Client: The target is a TusA-related sulfurtransferase from Aquificota: MAENLENINPDIVHDATGTYCPIPITELAKVVKQAKTGQIIELQADDEGAIQDVPAWCETTGNEYLGYIDEDGLLRFFVRKTQE

The starting nanobody, numbered sequentially along its chain, is: DVQLQESGGGLVQAGGSLRLSCAASGSTSKIFFVGWWRQAPGKEREFVARIHLSGNGLLADSVKGRFTISIDSAENTLALQMNRLKPEDTAVYYCFAVGSWLYWGQGTQVTVSS

Predicted starting complex, target first:
Amino acid sequence: MAENLENINPDIVHDATGTYCPIPITELAKVVKQAKTGQIIELQADDEGAIQDVPAWCETTGNEYLGYIDEDGLLRFFVRKTQE
Amino acid sequence: DVQLQESGGGLVQAGGSLRLSCAASGSTSKIFFVGWWRQAPGKEREFVARIHLSGNGLLADSVKGRFTISIDSAENTLALQMNRLKPEDTAVYYCFAVGSWLYWGQGTQVTVSS
Repeated sequence: MAENLENINPDIVHDATGTYCPIPITELAKVVKQAKTGQIIELQADDEGAIQDVPAWCETTGNEYLGYIDEDGLLRFFVRKTQE
Repeated sequence: DVQLQESGGGLVQAGGSLRLSCAASGSTSKIFFVGWWRQAPGKEREFVARIHLSGNGLLADSVKGRFTISIDSAENTLALQMNRLKPEDTAVYYCFAVGSWLYWGQGTQVTVSS
């Protein structure tokens, strides 16, 4: 059973709103690189492409994709750093 | 490392077509999507299109219906077909690839004359 995303307390919140492909993903990569293993990152974006890009990035890099919440065009993606 | 080489830029009249290509070489196994940006003189870089290696593509609203993005996996190349070109499409077009890092090409100039 998937975890309820609204109950997740992210360790890091990063605002990538107002940017477009590939910027949300490159920002996610930078934040995850600086995070500690096990930490949860919330990436905020308004680029619809990120809905497909974030899980693809997680699959390729081996980090855990927890899902996203769409709040009236504000997309809140949740990623757990599982590498390192 | 990944190396990107754009080609196909040039001068074209408004209403015309142009096909850009981007060849990738090097350690490409970790690349999961590729695409195009453009930057006109005095303006910020603008997203044009991207495509996942699965073939799932996305185009900017300003080019939908006129541009098509595709990957030739046999040739390891990314293409951007640009139809019904307008003077406002004039820009340097950059190929990009996203994997462990963000990689950029050198850019190719597209000039659309009226």

Consultant: All structures here are modelled, and every verdict on binding is a prediction drawn from them rather than a measurement.

Client: The first step makes binder mutations F33->L in CDR1 and F96->N in CDR3. What happens?

Consultant: Both rings rest on target C21 and P22, and F33 also reaches I25 and D53. The pair ranks worse, with no reliable pose. Losing aromatic cover over this patch may be why. The starting design remains the baseline.

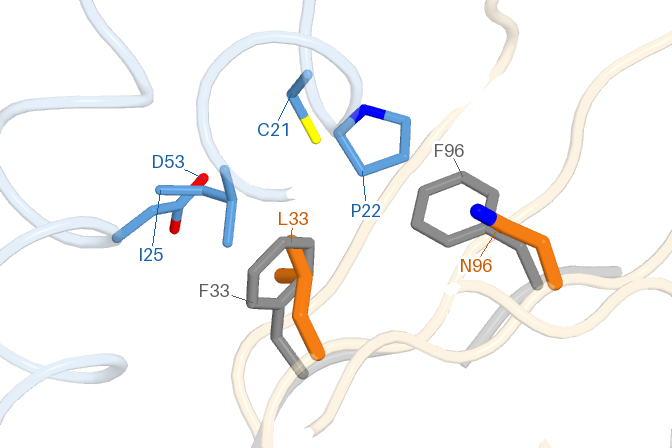
F33->L and F96->N by target C21, P22, I25 and D53, with old side chains gray, new ones orange and target residues blue. In every panel, a dashed line is a polar contact in that particular model; the text follows the consensus of the predictions, so the two can differ.

Client: And F96->L alone?

Consultant: This replaces the ring against target C21 and P22. Computed binding goes down, and the pose is uncertain. Leucine is still hydrophobic, so the ring's size or flatness probably matters.

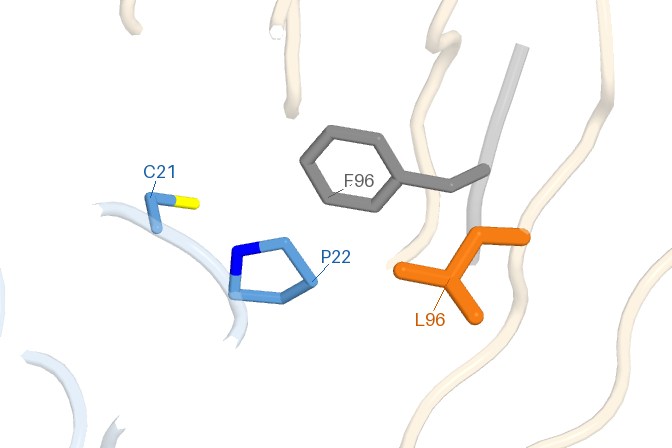
F96->L beside target C21 and P22.

Client: What about F32->G, L58->R and S100->D, one in each CDR?

Consultant: F32 lies on target A56, W57 and T60, L58 grazes G49, and S100 has no lasting contact. The set ranks better and becomes the baseline. R58 packs against and hydrogen-bonds to target Y20, and forms a salt bridge with D47. G32 and D100 make only light contact, while binder V98 gains target I25 and the G99 backbone bonds to W57. The arginine may contribute, but its share isn't isolated.

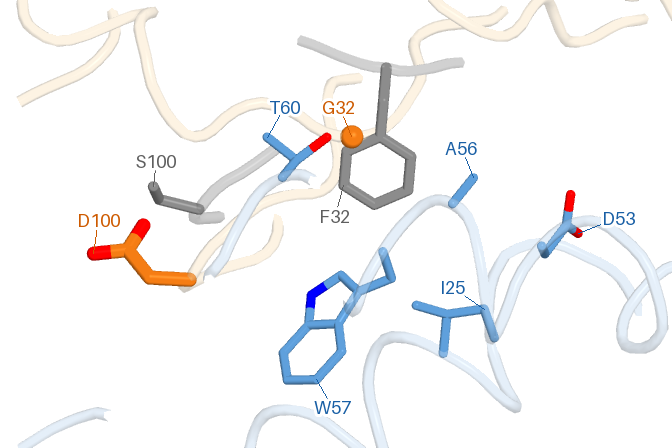
F32->G and S100->D with target I25, D53, A56, W57 and T60.

Client: Next is H52->F in CDR2.

Consultant: H52 touches target Q52 and A56 and hydrogen-bonds to D53. The ranking is essentially unchanged, so H52 stays. The pose shifts, setting F52 on target A56, W57 and T60, while R58 loses its bridge to D47. New packing seems to offset lost polar bonds.

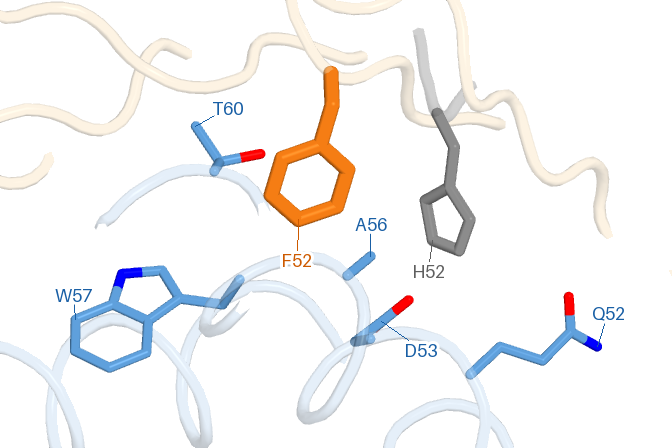
H52->F with target Q52, D53, A56, W57 and T60.

Client: How do G32->Y, R58->Y and V98->Y fare?

Consultant: G32 brushes target A56 and T60, R58 holds Y20 and D47, and V98 sits on P22, I25 and T26. The design comes out far behind in the prediction, without a dependable pose. Crowding or the lost charge could be responsible.

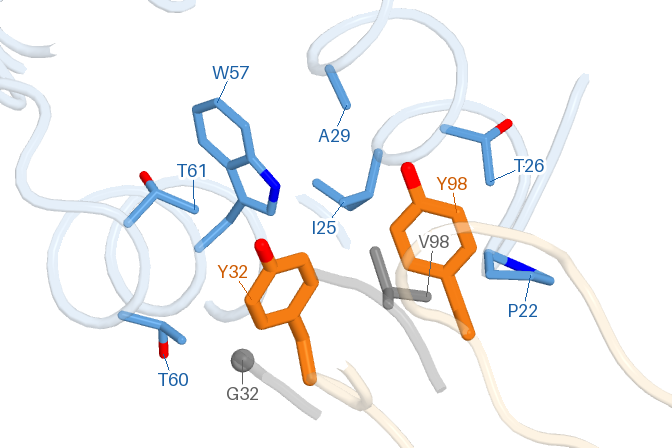
V98->Y and G32->Y with target P22, I25, T26, A29, W57, T60 and T61.

Client: And F33->H?

Consultant: F33 covers target P22, I25 and D53. The mutant ranks far lower and cannot be placed with confidence. A polar ring probably suits the hydrophobic proline and isoleucine poorly.

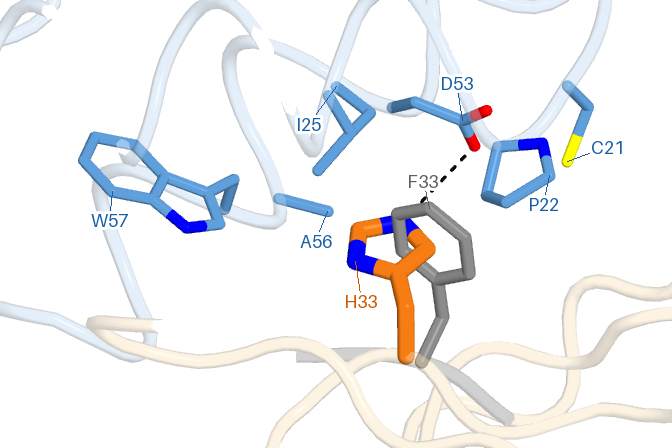
F33->H with target C21, P22, I25, D53, A56 and W57.

Client: Suppose H52->F comes with G32->L and G99->D.

Consultant: G32 skims target A56 and T60, H52 meets Q52, D53 and A56, and the G99 backbone bonds to W57. This ranks higher and is the new baseline. In a shifted pose, F52 covers target A56, W57 and T60, L32 reaches T61, and R58 moves to G49 and Q52. D99 has no stable partner. Since F52 alone makes no difference, the gain probably needs at least one companion mutation.

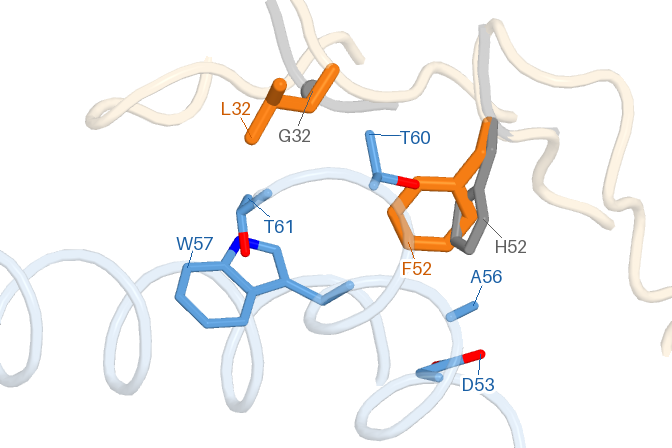
H52->F and G32->L with target D53, A56, W57, T60 and T61, the old binder laid onto the new pose.

Client: What of N56->G in CDR2 with L102->Y in CDR3?

Consultant: N56 lightly touches target A56 and E59, and L102 rests on P22. Computed binding drops sharply. G56 loses contact and Y102 spreads over target P22, I23 and T26, but binder framework residue W37 loses its hydrogen bond to the target C21 backbone. The larger ring may disturb that anchor, though the glycine could also be at fault.

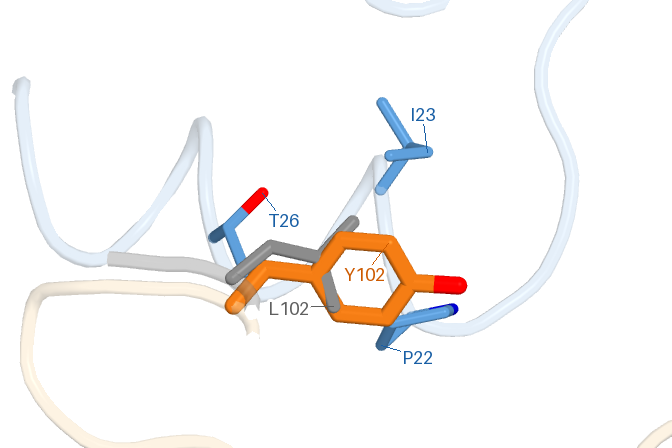
L102->Y with target P22, I23 and T26.

Client: Then F33->W with R50->H in CDR2?

Consultant: F33 sits on target P22 and I25, while R50 touches C21 and makes a salt bridge with D53. The pair ranks far worse. W33 lies on target I25, T26 and W57, away from P22, and H50 offers D53 a hydrogen bond in place of the bridge. Either loss could matter.

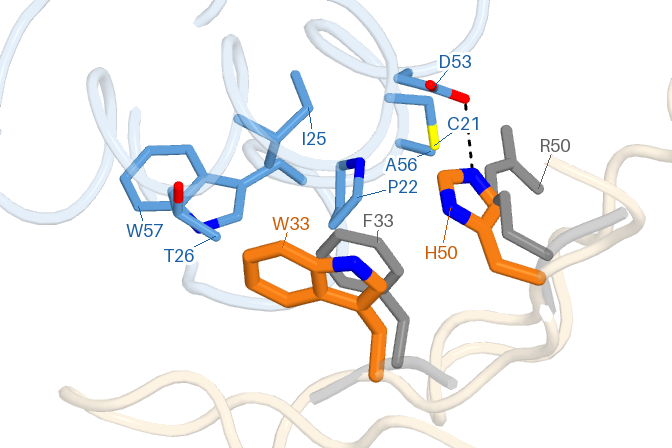
F33->W and R50->H with target C21, P22, I25, T26, D53, A56 and W57.

Client: What do D99->I, D100->F and L102->I do to CDR3?

Consultant: D99 has no regular partner, D100 pairs with target K33, and L102 contacts P22. They are expected to reduce affinity greatly, and no trustworthy pose emerges. Removing acids near a target lysine is one plausible cause.

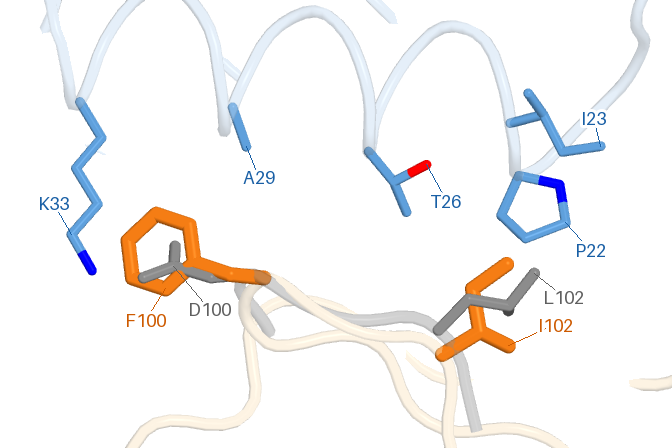
D100->F and L102->I with target P22, I23, T26, A29 and K33.

Client: How about S54->N in CDR2 and W101->D in CDR3?

Consultant: S54 grazes target T60, and W101 has no consistent contact. This comes out ahead in the prediction, and both are kept. N54 lightly meets target E59 and T60, and D101 brushes T26 and K30. An acid near that lysine may help, but such faint contacts don't settle it.

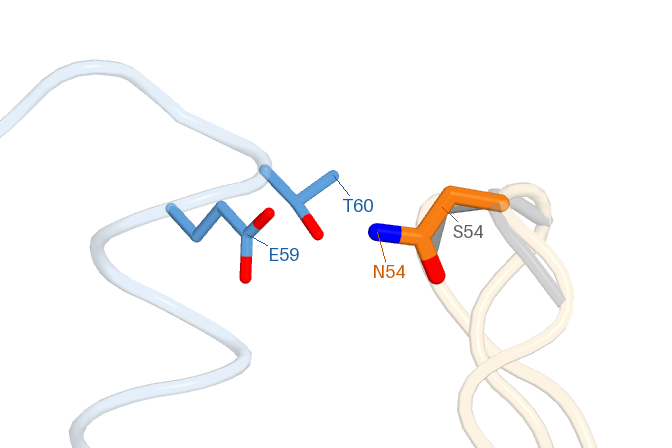
S54->N beside target E59 and T60.

Client: And L53->I in CDR2?

Consultant: L53 makes no sustained contact. Computed binding goes up, so I53 joins the baseline. It just reaches target T60, and binder D100 now packs against target K30. The contacts explain little, though the branched side chain might steady the loop.

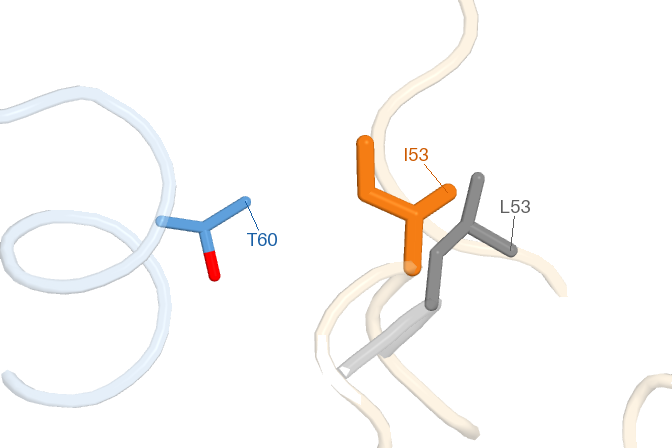
L53->I beside target T60.

Client: What follows from R50->Y with N54->R?

Consultant: R50 touches target C21 and pairs with D53, and in this baseline N54 hydrogen-bonds to T60. The result ranks far lower. Y50 packs on both of arginine's partners and hydrogen-bonds to D53, but has no charge, and R54 finds no partner. Losing the salt bridge, the T60 bond or both is the likely cost.

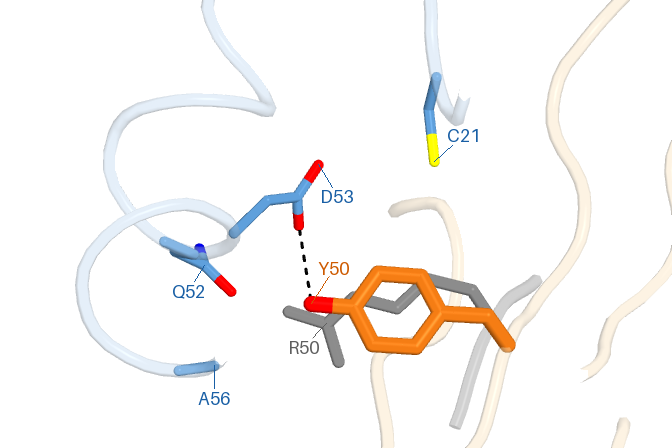
R50->Y with target C21, Q52, D53 and A56.

Client: Now I53->V, R58->Q and F96->L?

Consultant: I53 skims target T60, R58 lies on G49 and Q52 and bridges to D53, and F96 rests on P22. Predicted binding falls steeply. V53 and L96 keep similar contacts, while Q58 retains only target Q52. The lost bridge is a suspect, but so is F96->L, which ranks worse alone in the starting design.

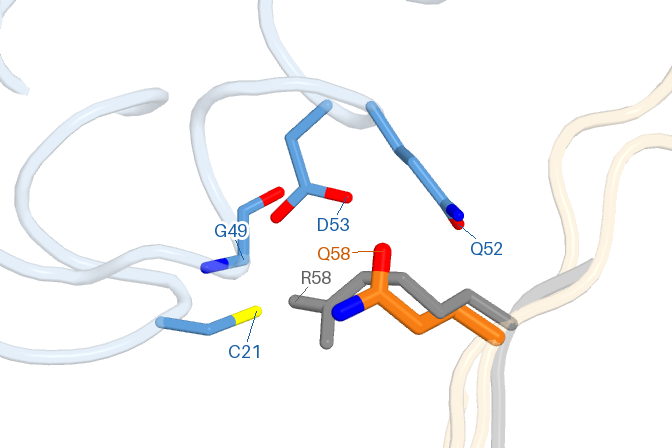
R58->Q with target C21, G49, Q52 and D53.

Client: What about F33->M and L102->A?

Consultant: F33 covers target C21, P22 and I25, and L102 also meets P22. The pair is expected to enhance affinity and becomes the baseline. M33 keeps target P22 and I25, and A102 only brushes P22 and T26. Binder F96 gains target C21, and framework residue W104 reaches P22. Slimmer side chains may let these rings settle closer.

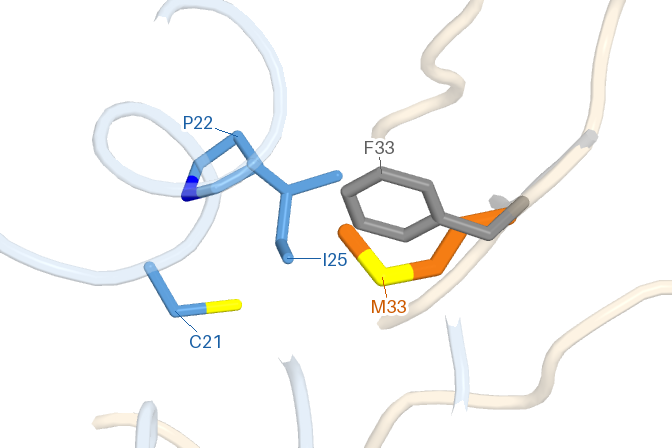
F33->M with target C21, P22 and I25.

Client: And F52->Y?

Consultant: F52 lies across target D53, A56, W57 and T60. Tyrosine ranks worse, although it keeps that packing and adds a hydrogen bond to the D53 backbone. The contacts don't explain the drop. Perhaps burying a hydroxyl costs more than the bond repays.

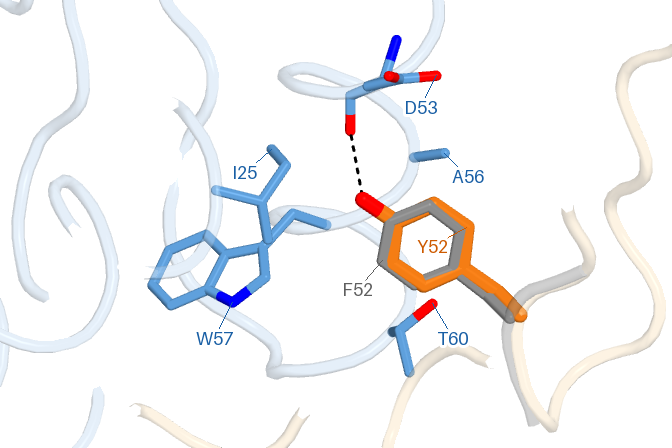
F52->Y with target I25, D53, A56, W57 and T60.

Client: How does M33->L with R50->Y and D100->Y rank?

Consultant: M33 sits on target P22 and I25, R50 pairs with D53, and D100 touches A29 and pairs with K33. The design comes out far behind in the prediction. L33 keeps only target I25, Y50 hydrogen-bonds to D53, and Y100 spreads over A29, V32, K33 and W57. The added packing apparently cannot make up for the lost charge pairs and proline contact.

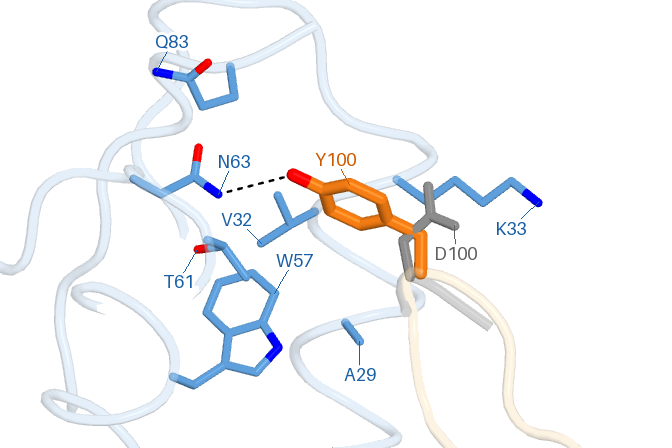
D100->Y with target A29, V32, K33, W57, T61, N63 and Q83, the old binder laid onto the new pose.

Client: Which design is best overall?

Consultant: The baseline reached with F33->M and L102->A, which ranks far better than the start and has a confidently predicted interface: DVQLQESGGGLVQAGGSLRLSCAASGSTSKILMVGWWRQAPGKEREFVARIFINGNGRLADSVKGRFTISIDSAENTLALQMNRLKPEDTAVYYCFAVDDDAYWGQGTQVTVSS

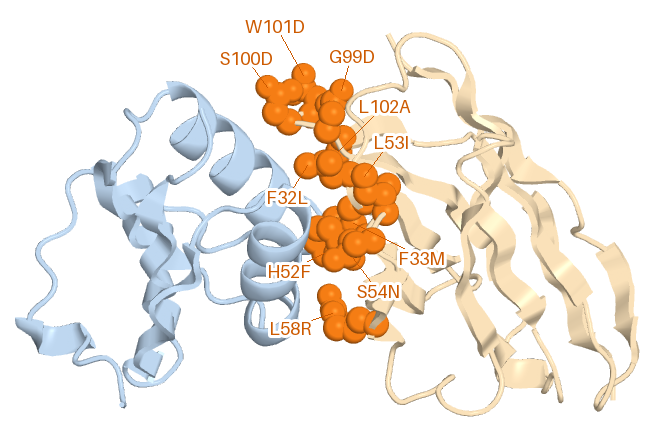
The final complex, target pale blue and binder pale orange, with side chains that differ from the start as orange spheres.

Client: So what does this target want from a binder?

Consultant: The predictions favor hydrophobic cover for its Y20, C21 and P22 loop, supplied by binder W37, F47, F96, V98 and W104, with W37 also bonding to the C21 backbone. Binder position 33 does well with methionine or phenylalanine against target P22 and I25.

On the target helix bearing A56, W57 and T60, they favor binder F52, with L32, I53 and hydrogen-bonding N54 around T60. They also favor matched charges: binder R50 and R58 for target D53, and binder D100 and D101 for target K33 and K30.

The clearest mutations to avoid, each ranking lower on its own, are F33->H, F96->L and F52->Y. Giving up the salt bridges or adding bulk at binder position 102 also accompanies large predicted losses, though only in combined steps, so those lessons are less certain.